# Designing a minibinder for FliW

The target is the flagellar assembly factor FliW from Brevibacillus.

Target sequence: MTQSQAIQSMELSFPDGVPGFPQLSRFQMTQEEAGQPFFSLKSLEDEQVGFWMIDPFPFFPQYEFTLAEAVKKQLQIEEGTPLSVRTVITVRNEGDVTVNLKAPIIINEEKALAKQVILNDENYGIRQPLFQRPKAASE

Starting minibinder: MRSESVEEFIERIIEALAEKAGGGDETNKSAYRVLLRIIERALKEAKSGDGEDFYFFFAFDLR

The two are predicted to dock like this:
């Protein structure tokens, strides 16, 4: 099967649901603009549940973590399995945007399996600013 | 006016993002423009009835 355009959306299975919604296991992930690191994740089971996400690595090039073996087993991850990482963003008052780097969503796209994992690293917060604040006007 | 509707909140967010995309930090302008388009699309769909009213409550701080 040949595609002439990049894949814009796919269904993912979250066997354990997501934190706060353990009963929701089927989500559709969509790349919102072609070639851009912005995604949505919409529940296929509860139309009121959804998230906006980014690929965090263009914004946080030093972001890294180790996956627990239980997570690798659940997502059917083996040596060499390509993985995608997405992090949930929140748009806050005044247009401030924060990123949950503490709980990345790990995706095995080949198997369409995903899990939101809570990291133990205290260096990563749930409200990390996505954008550097503009410098104050120097006048 | 004592309370603010979800649409009014999102319109304020759109205005704030537009300011950052047009006159803010040059380094981040491209990312702000993409996010602005995404949010404007979501608001337009909610108003037209083609989408659901802001299903992405966890994407906005509505407190």
């Amino acid at each position: 099967m040949t595609q002439s355009q990049a894949i814009q959306s796919m269904e993912l299975s979250f066997p354990d649901g997501v934190p706060g919604f353990p009963q929701l296991s089927r989500f559709q992930m969509t790349q919102e603009e072609a070639g851009q690191p912005f995604f949505s994740l919409k529940s296929l089971e509860d139309e009121q549940v959804g998230f906006w996400m980014i690929d965090p690595f263009p914004f946080f090039p030093q972001y890294e973590f180790t996956l627990a073996e239980a997570v690798k087993k659940q997502l059917q991850i083996e040596e060499g399995t390509p993985l995608s990482v997405r992090t949930v963003i929140t748009v806050r008052n005044e247009g401030d945007v924060t990123v949950n780097l503490k709980a990345p969503i790990i995706i095995n796209e080949e198997k369409a399996l995903a899990k939101q994992v809570i990291l133990n690293d205290e260096n990563y917060g749930i409200r990390q600013p996505l954008f550097q604040r503009p410098k104050a006007a120097s006048e | 006016m004592r309370s603010e509707s979800v649409e009014e909140f999102i319109e304020r967010i759109i205005e704030a993002l537009a300011e950052k995309a047009g006159g803010g930090d040059e380094t981040n302008k491209s990312a702000y423009r993409v996010l602005l388009r995404i949010i404007e699309r979501a608001l337009k769909e909610a108003k037209s009835g083609d989408g659901e009213d802001f299903y992405f409550f966890f994407a906005f701080d509505l407190r």

Every structure and binding effect described here is a computational prediction, not a measurement.

## Around the target's Trp52 and Val91

We begin with the binder substitutions Leu17Tyr + Ile38Met, which together are expected to enhance affinity. In helix 1, Leu17 rests only against the target's Gly95. Tyrosine also reaches the target's Val91, and hydrogen-bonds to the backbone of its Arg92 and Asp96. In helix 2, Met38 keeps isoleucine's neighbours, the target's Glu32, Phe38 and Trp52. The tyrosine is the likelier contributor, though the two are not tested separately. This design becomes the parent, the best so far, on which the next trial builds.

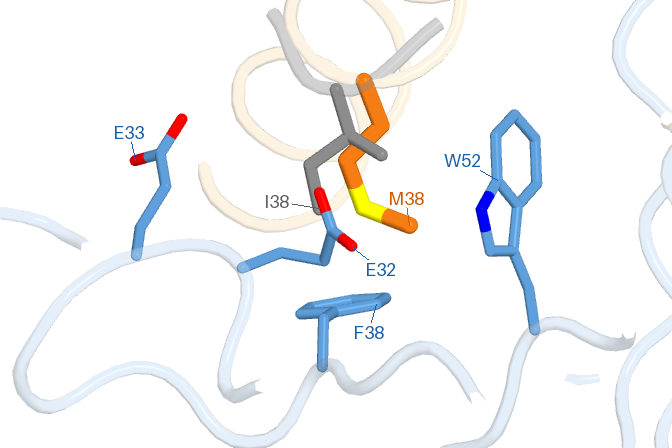
Ile38Met beside the target's Glu32, Glu33, Phe38 and Trp52, with the old side chain gray, the new one orange and target residues blue. The close-ups each come from a single predicted structure, whose polar contacts are dashed; only those that persist from model to model count as bonds in the text.

With Ile39Leu + Phe58Gln + Phe60Leu, computed binding goes up again. Leu39 preserves helix 2's contact with the target's Trp52 and Val91. In the binder's C-terminal loop, Gln58 stays against the target's Phe21 and Phe51, trading contact with its Val49 for a hydrogen bond to its Gly50 backbone. Leu60 keeps the target's Trp52 but lets go of its Val91. Smaller side chains may settle more easily here, and all three substitutions join the parent.

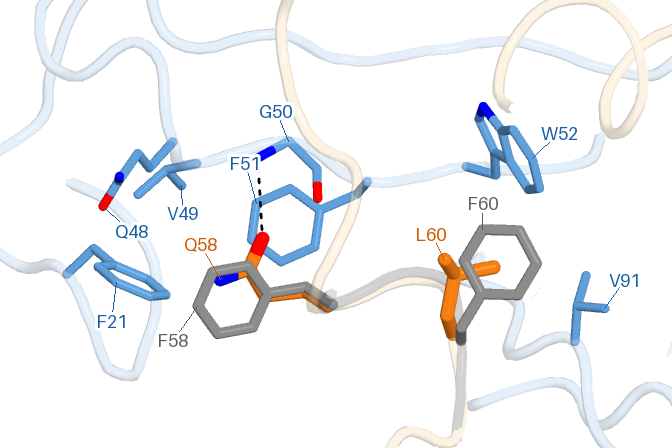
Phe58Gln and Phe60Leu near the target's Phe21, Gly50, Phe51, Trp52 and Val91.

Tyr17Asn + Asp53Arg is expected to reduce affinity. Arg53, in the loop, forms a salt bridge with the target's Glu47. Asn17, however, makes only a hydrogen bond to the target's Gly95 backbone, giving up the tyrosine's packing and its bonds to the target's Arg92 and Asp96. That loss plausibly outweighs the new charge pair, and the parent stays.

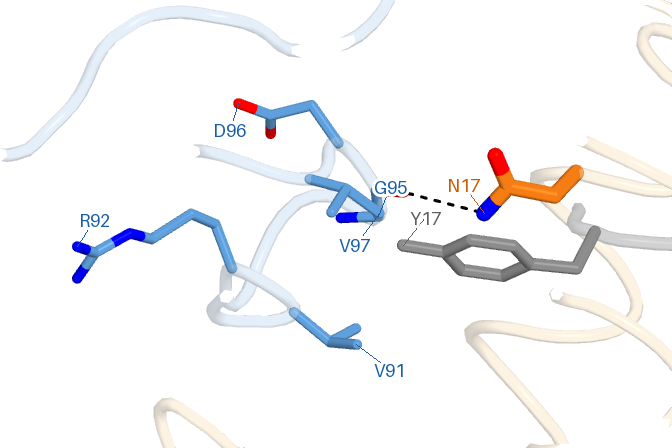
Tyr17Asn near the target's Val91, Arg92, Gly95, Asp96 and Val97.

Next comes Arg37Met + Tyr55Glu + Leu60Arg, and computed binding goes down sharply. The variant cannot be placed reliably, so we reason from the parent. Methionine cannot replace Arg37's salt bridge to the target's Glu33, glutamate brings negative charge near its Glu47, and arginine puts a charge where leucine covers its Trp52. Any of these could be responsible.

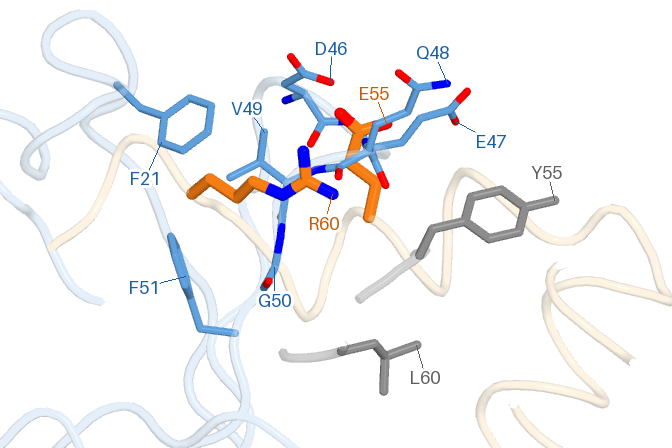
Tyr55Glu and Leu60Arg, laid onto the parent's pose, near the target's Phe21 and its stretch from Asp46 to Phe51.

On its own, Ala59Pro is expected to reduce affinity greatly. The loop's Ala59 lies against the target's Trp52 and makes a backbone hydrogen bond with its Val91. Proline holds neither contact, and the binder's Gln58 loses its partners too. With no amide hydrogen and a constrained backbone, proline probably cannot pair with the target's strand in this position.

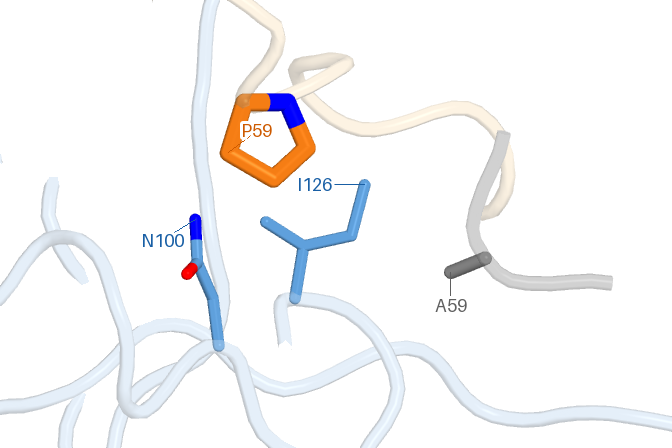
Ala59Pro, with the old binder laid onto the new pose, near the target's Asn100 and Ile126.

## Helix 2 and neighbouring contacts

For Asn28Val + Val34Asn, computed binding goes down steeply, and no dependable binding arrangement emerges. In the parent, Asn28 touches the target's Phe131, while Val34 sits against its Glu33, Gln36 and Phe38. The exchange may put a polar amide where the target's aromatic ring prefers a hydrocarbon neighbour.

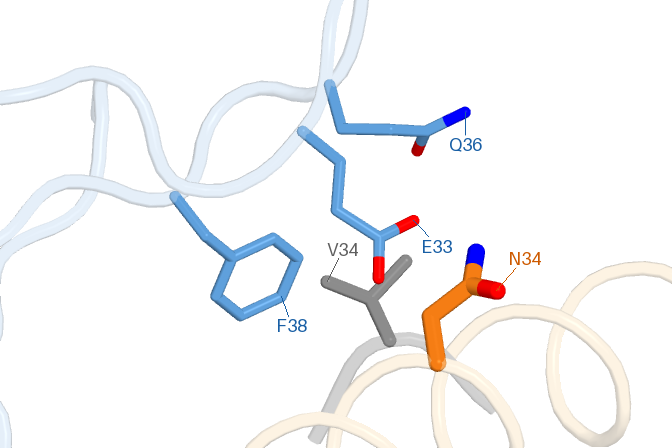
Val34Asn, laid onto the parent's pose, beside the target's Glu33, Gln36 and Phe38.

Leu35Met + Met38Val + Phe54Tyr is also expected to reduce affinity severely, again with the placement uncertain. The parent's Leu35 lies against the target's Phe38 and Phe131, and Met38 reaches its Phe38 and Trp52. The loop's Phe54 only grazes the target's Glu47. A short valine might leave a gap between the aromatic rings, but we cannot single it out.

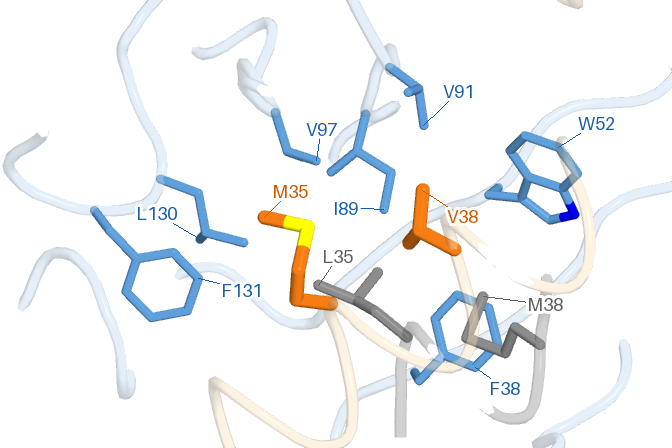
Leu35Met and Met38Val near the target's Phe38, Trp52, Val97 and Phe131.

When we make Tyr17Leu + Asn28Phe + Ala31Trp, computed binding goes down. Phe28 adds contact with the target's Arg133, and Trp31 spreads onto its Pro37, Pro58 and Phe59. Meanwhile Leu17 gives up the tyrosine's hydrogen bonds, and the binder's Tyr32 leaves the target's Gly95. The extra aromatic contact apparently fails to make up for those losses.

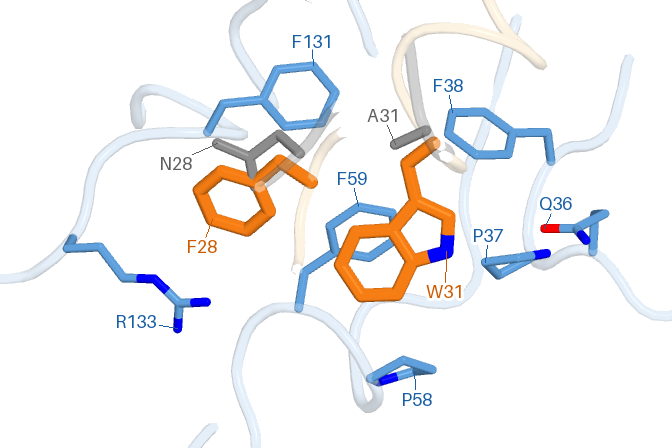
Ala31Trp and Asn28Phe near the target's Pro37, Phe38, Phe59, Phe131 and Arg133.

Ile13Pro + Phe57Met + Gln58Lys is expected to reduce affinity by a wide margin. Pro13 still touches the target's Asn93, although proline tends to disrupt a helix. Met57 moves onto the target's Trp52, Lys58 finds no lasting partner, and the binder's Ala59 loses its backbone bond to the target's Val91. The loop seems to have slipped out of register.

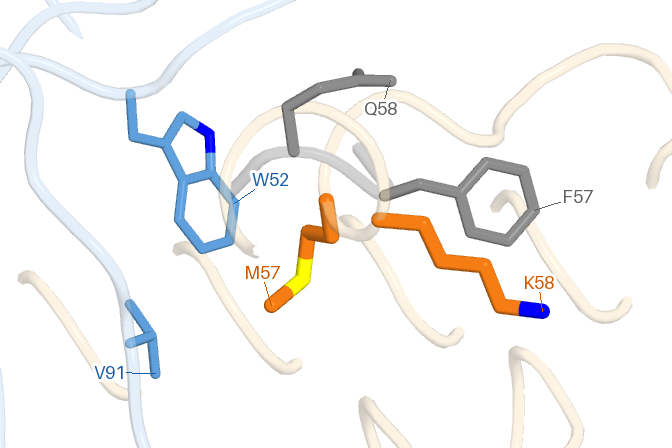
Gln58Lys and Phe57Met, with the old binder laid onto the new pose, near the target's Trp52 and Val91.

Computed binding goes down heavily with Leu39Met + Gly51Asp + Asp53Asn. Met39 keeps leucine's contacts with the target's Trp52 and Val91, and neither Asp51 nor Asn53 engages the target consistently. These contacts do not explain the drop, though replacing a flexible glycine could alter the loop's shape.

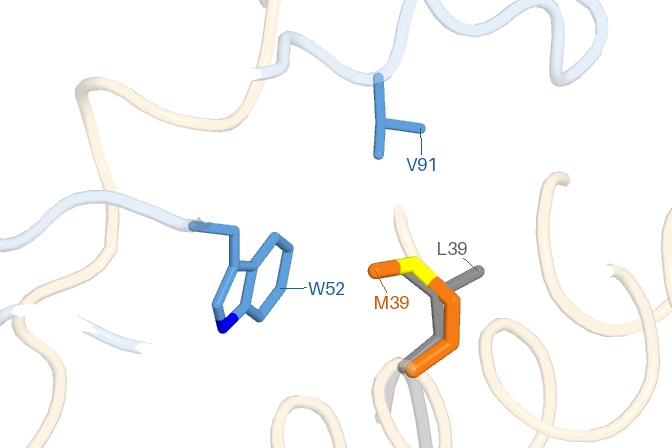
Leu39Met beside the target's Trp52 and Val91.

We then try Met38Phe + Arg41Pro, which is expected to reduce affinity drastically and leaves the complex poorly defined. Proline cannot make Arg41's salt bridges to the target's Glu32 and Glu33, and it may kink helix 2. A rigid ring at position 38 might also crowd the target's Phe38 and Trp52.

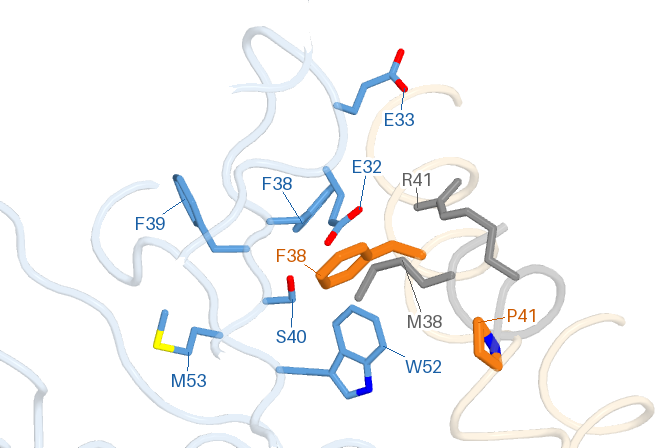
Met38Phe and Arg41Pro near the target's Glu32, Glu33, Phe38 and Trp52.

## Along both helices and the loop

With Arg12Lys + Phe56Lys, computed binding goes down a long way. Arg12, in helix 1, hydrogen-bonds to the target's Asn93, and the loop's Phe56 nestles among its Ser40, Lys42, Gly50, Phe51 and Trp52. Neither lysine keeps a stable contact. Losing the ring looks especially costly, since it is replaced by a positive charge near the target's own lysine.

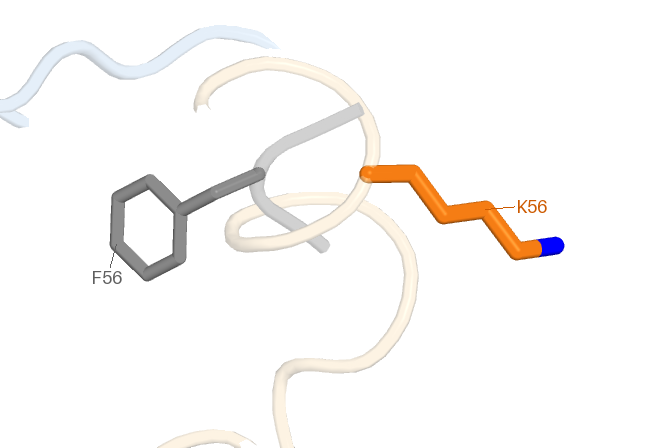
Phe56Lys, with the old binder laid onto the new pose and no target residue close enough to draw.

Ala16Met + Leu35Val + Arg37Lys is expected to reduce affinity substantially, and the binder shifts position. Met16 meets the target's Gly95 instead of its Glu94. Val35 trades the target's Phe38 and Phe131 for its Val97, while Lys37 touches its Phe38 and lacks the salt bridge to its Glu33. Even conservative substitutions, it seems, can help unseat helix 2.

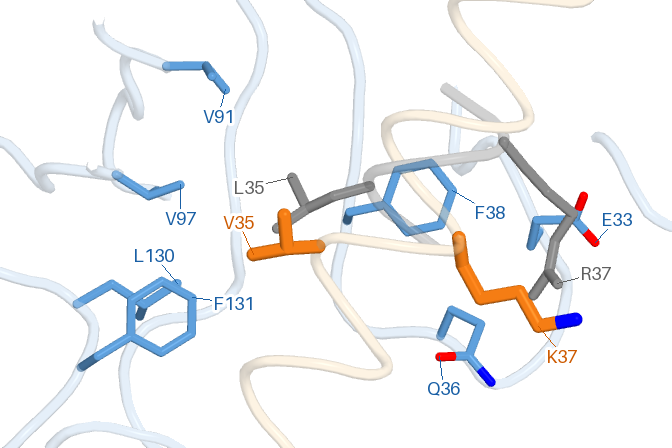
Leu35Val and Arg37Lys near the target's Glu33, Phe38, Val97 and Phe131.

The single substitution Asn28Trp makes computed binding go down sharply. Tryptophan keeps the target's Phe131 and adds its Arg133, so the local contacts offer no explanation. Farther away, the binder's Ala16 loses the target's Glu94, and Tyr17 loses its Val91. The large ring may nudge the whole binder out of its fit.

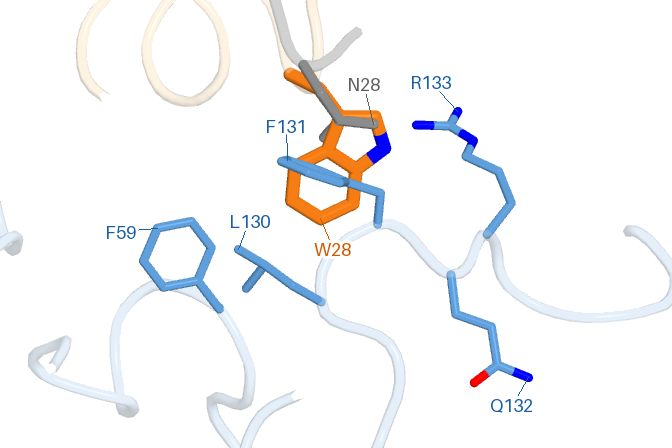
Asn28Trp near the target's Phe59, Phe131 and Arg133.

Ala16Leu + Phe57Glu is expected to reduce affinity considerably. Where alanine sits against the target's Glu94, leucine merely brushes it, and Glu57 loses phenylalanine's faint contact with the target's Gln48. The binder's Tyr17 also loses its hydrogen bonds to the target's Arg92 and Asp96, suggesting that a larger neighbour disturbs helix 1.

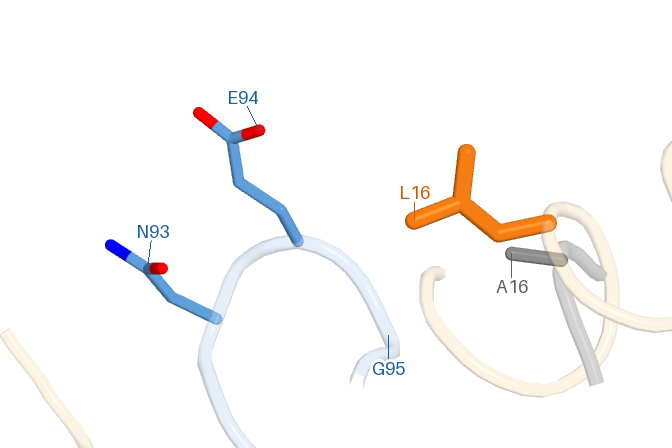
Ala16Leu beside the target's Asn93, Glu94 and Gly95.

With Tyr55Pro, computed binding goes up. The loop's Tyr55 only skims the target's stretch from Glu47 to Gly50. Proline touches the target's Lys42 and makes a backbone hydrogen bond with its Gly50, while the binder's Gln58 gives up its own bond there. The binder's Glu52 gains a backbone hydrogen bond to the target's Gln48. Proline probably holds the loop in a shape suited to this edge, and the substitution is kept.

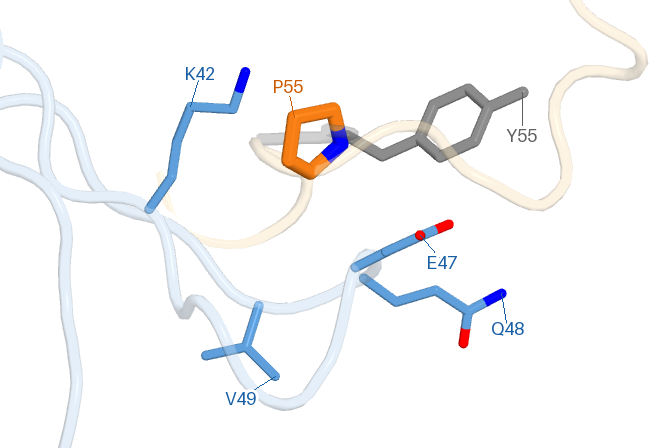
Tyr55Pro near the target's Lys42, Glu47, Gln48 and Val49.

## The whole interface

The best design overall carries Leu17Tyr + Ile38Met + Ile39Leu + Tyr55Pro + Phe58Gln + Phe60Leu. It is expected to enhance affinity greatly over the start, and its interface is predicted with confidence.

Final sequence: MRSESVEEFIERIIEAYAEKAGGGDETNKSAYRVLLRMLERALKEAKSGDGEDFPFFQALDLR

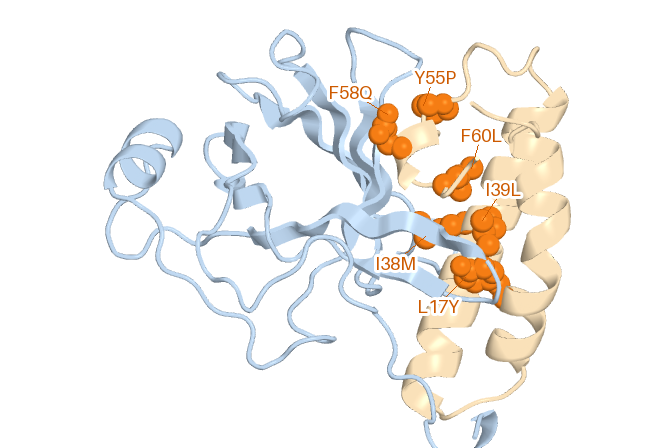
The final complex, with the target pale blue, the binder pale orange and side chains that differ from the start as orange spheres.

So what does FliW want? The predictions favor hydrophobic cover for its Phe38, Trp52, Val91 and Phe131, supplied by the binder's Val34, Leu35, Met38, Leu39, Phe56 and Leu60. They favor a tyrosine at binder position 17, able to pack and hydrogen-bond at once, and arginines at 37 and 41 facing the target's Glu32 and Glu33. In the loop, they favor proline at 55, with Ala59 and Asp61 pairing with the target's Val91 backbone.

The clearest things to avoid, each tested alone, are proline at binder position 59 and tryptophan at 28. The combined trials argue more tentatively against prolines in the helices, bulk at 16, short side chains at 17, 35 and 38, and charges at 56 and 60.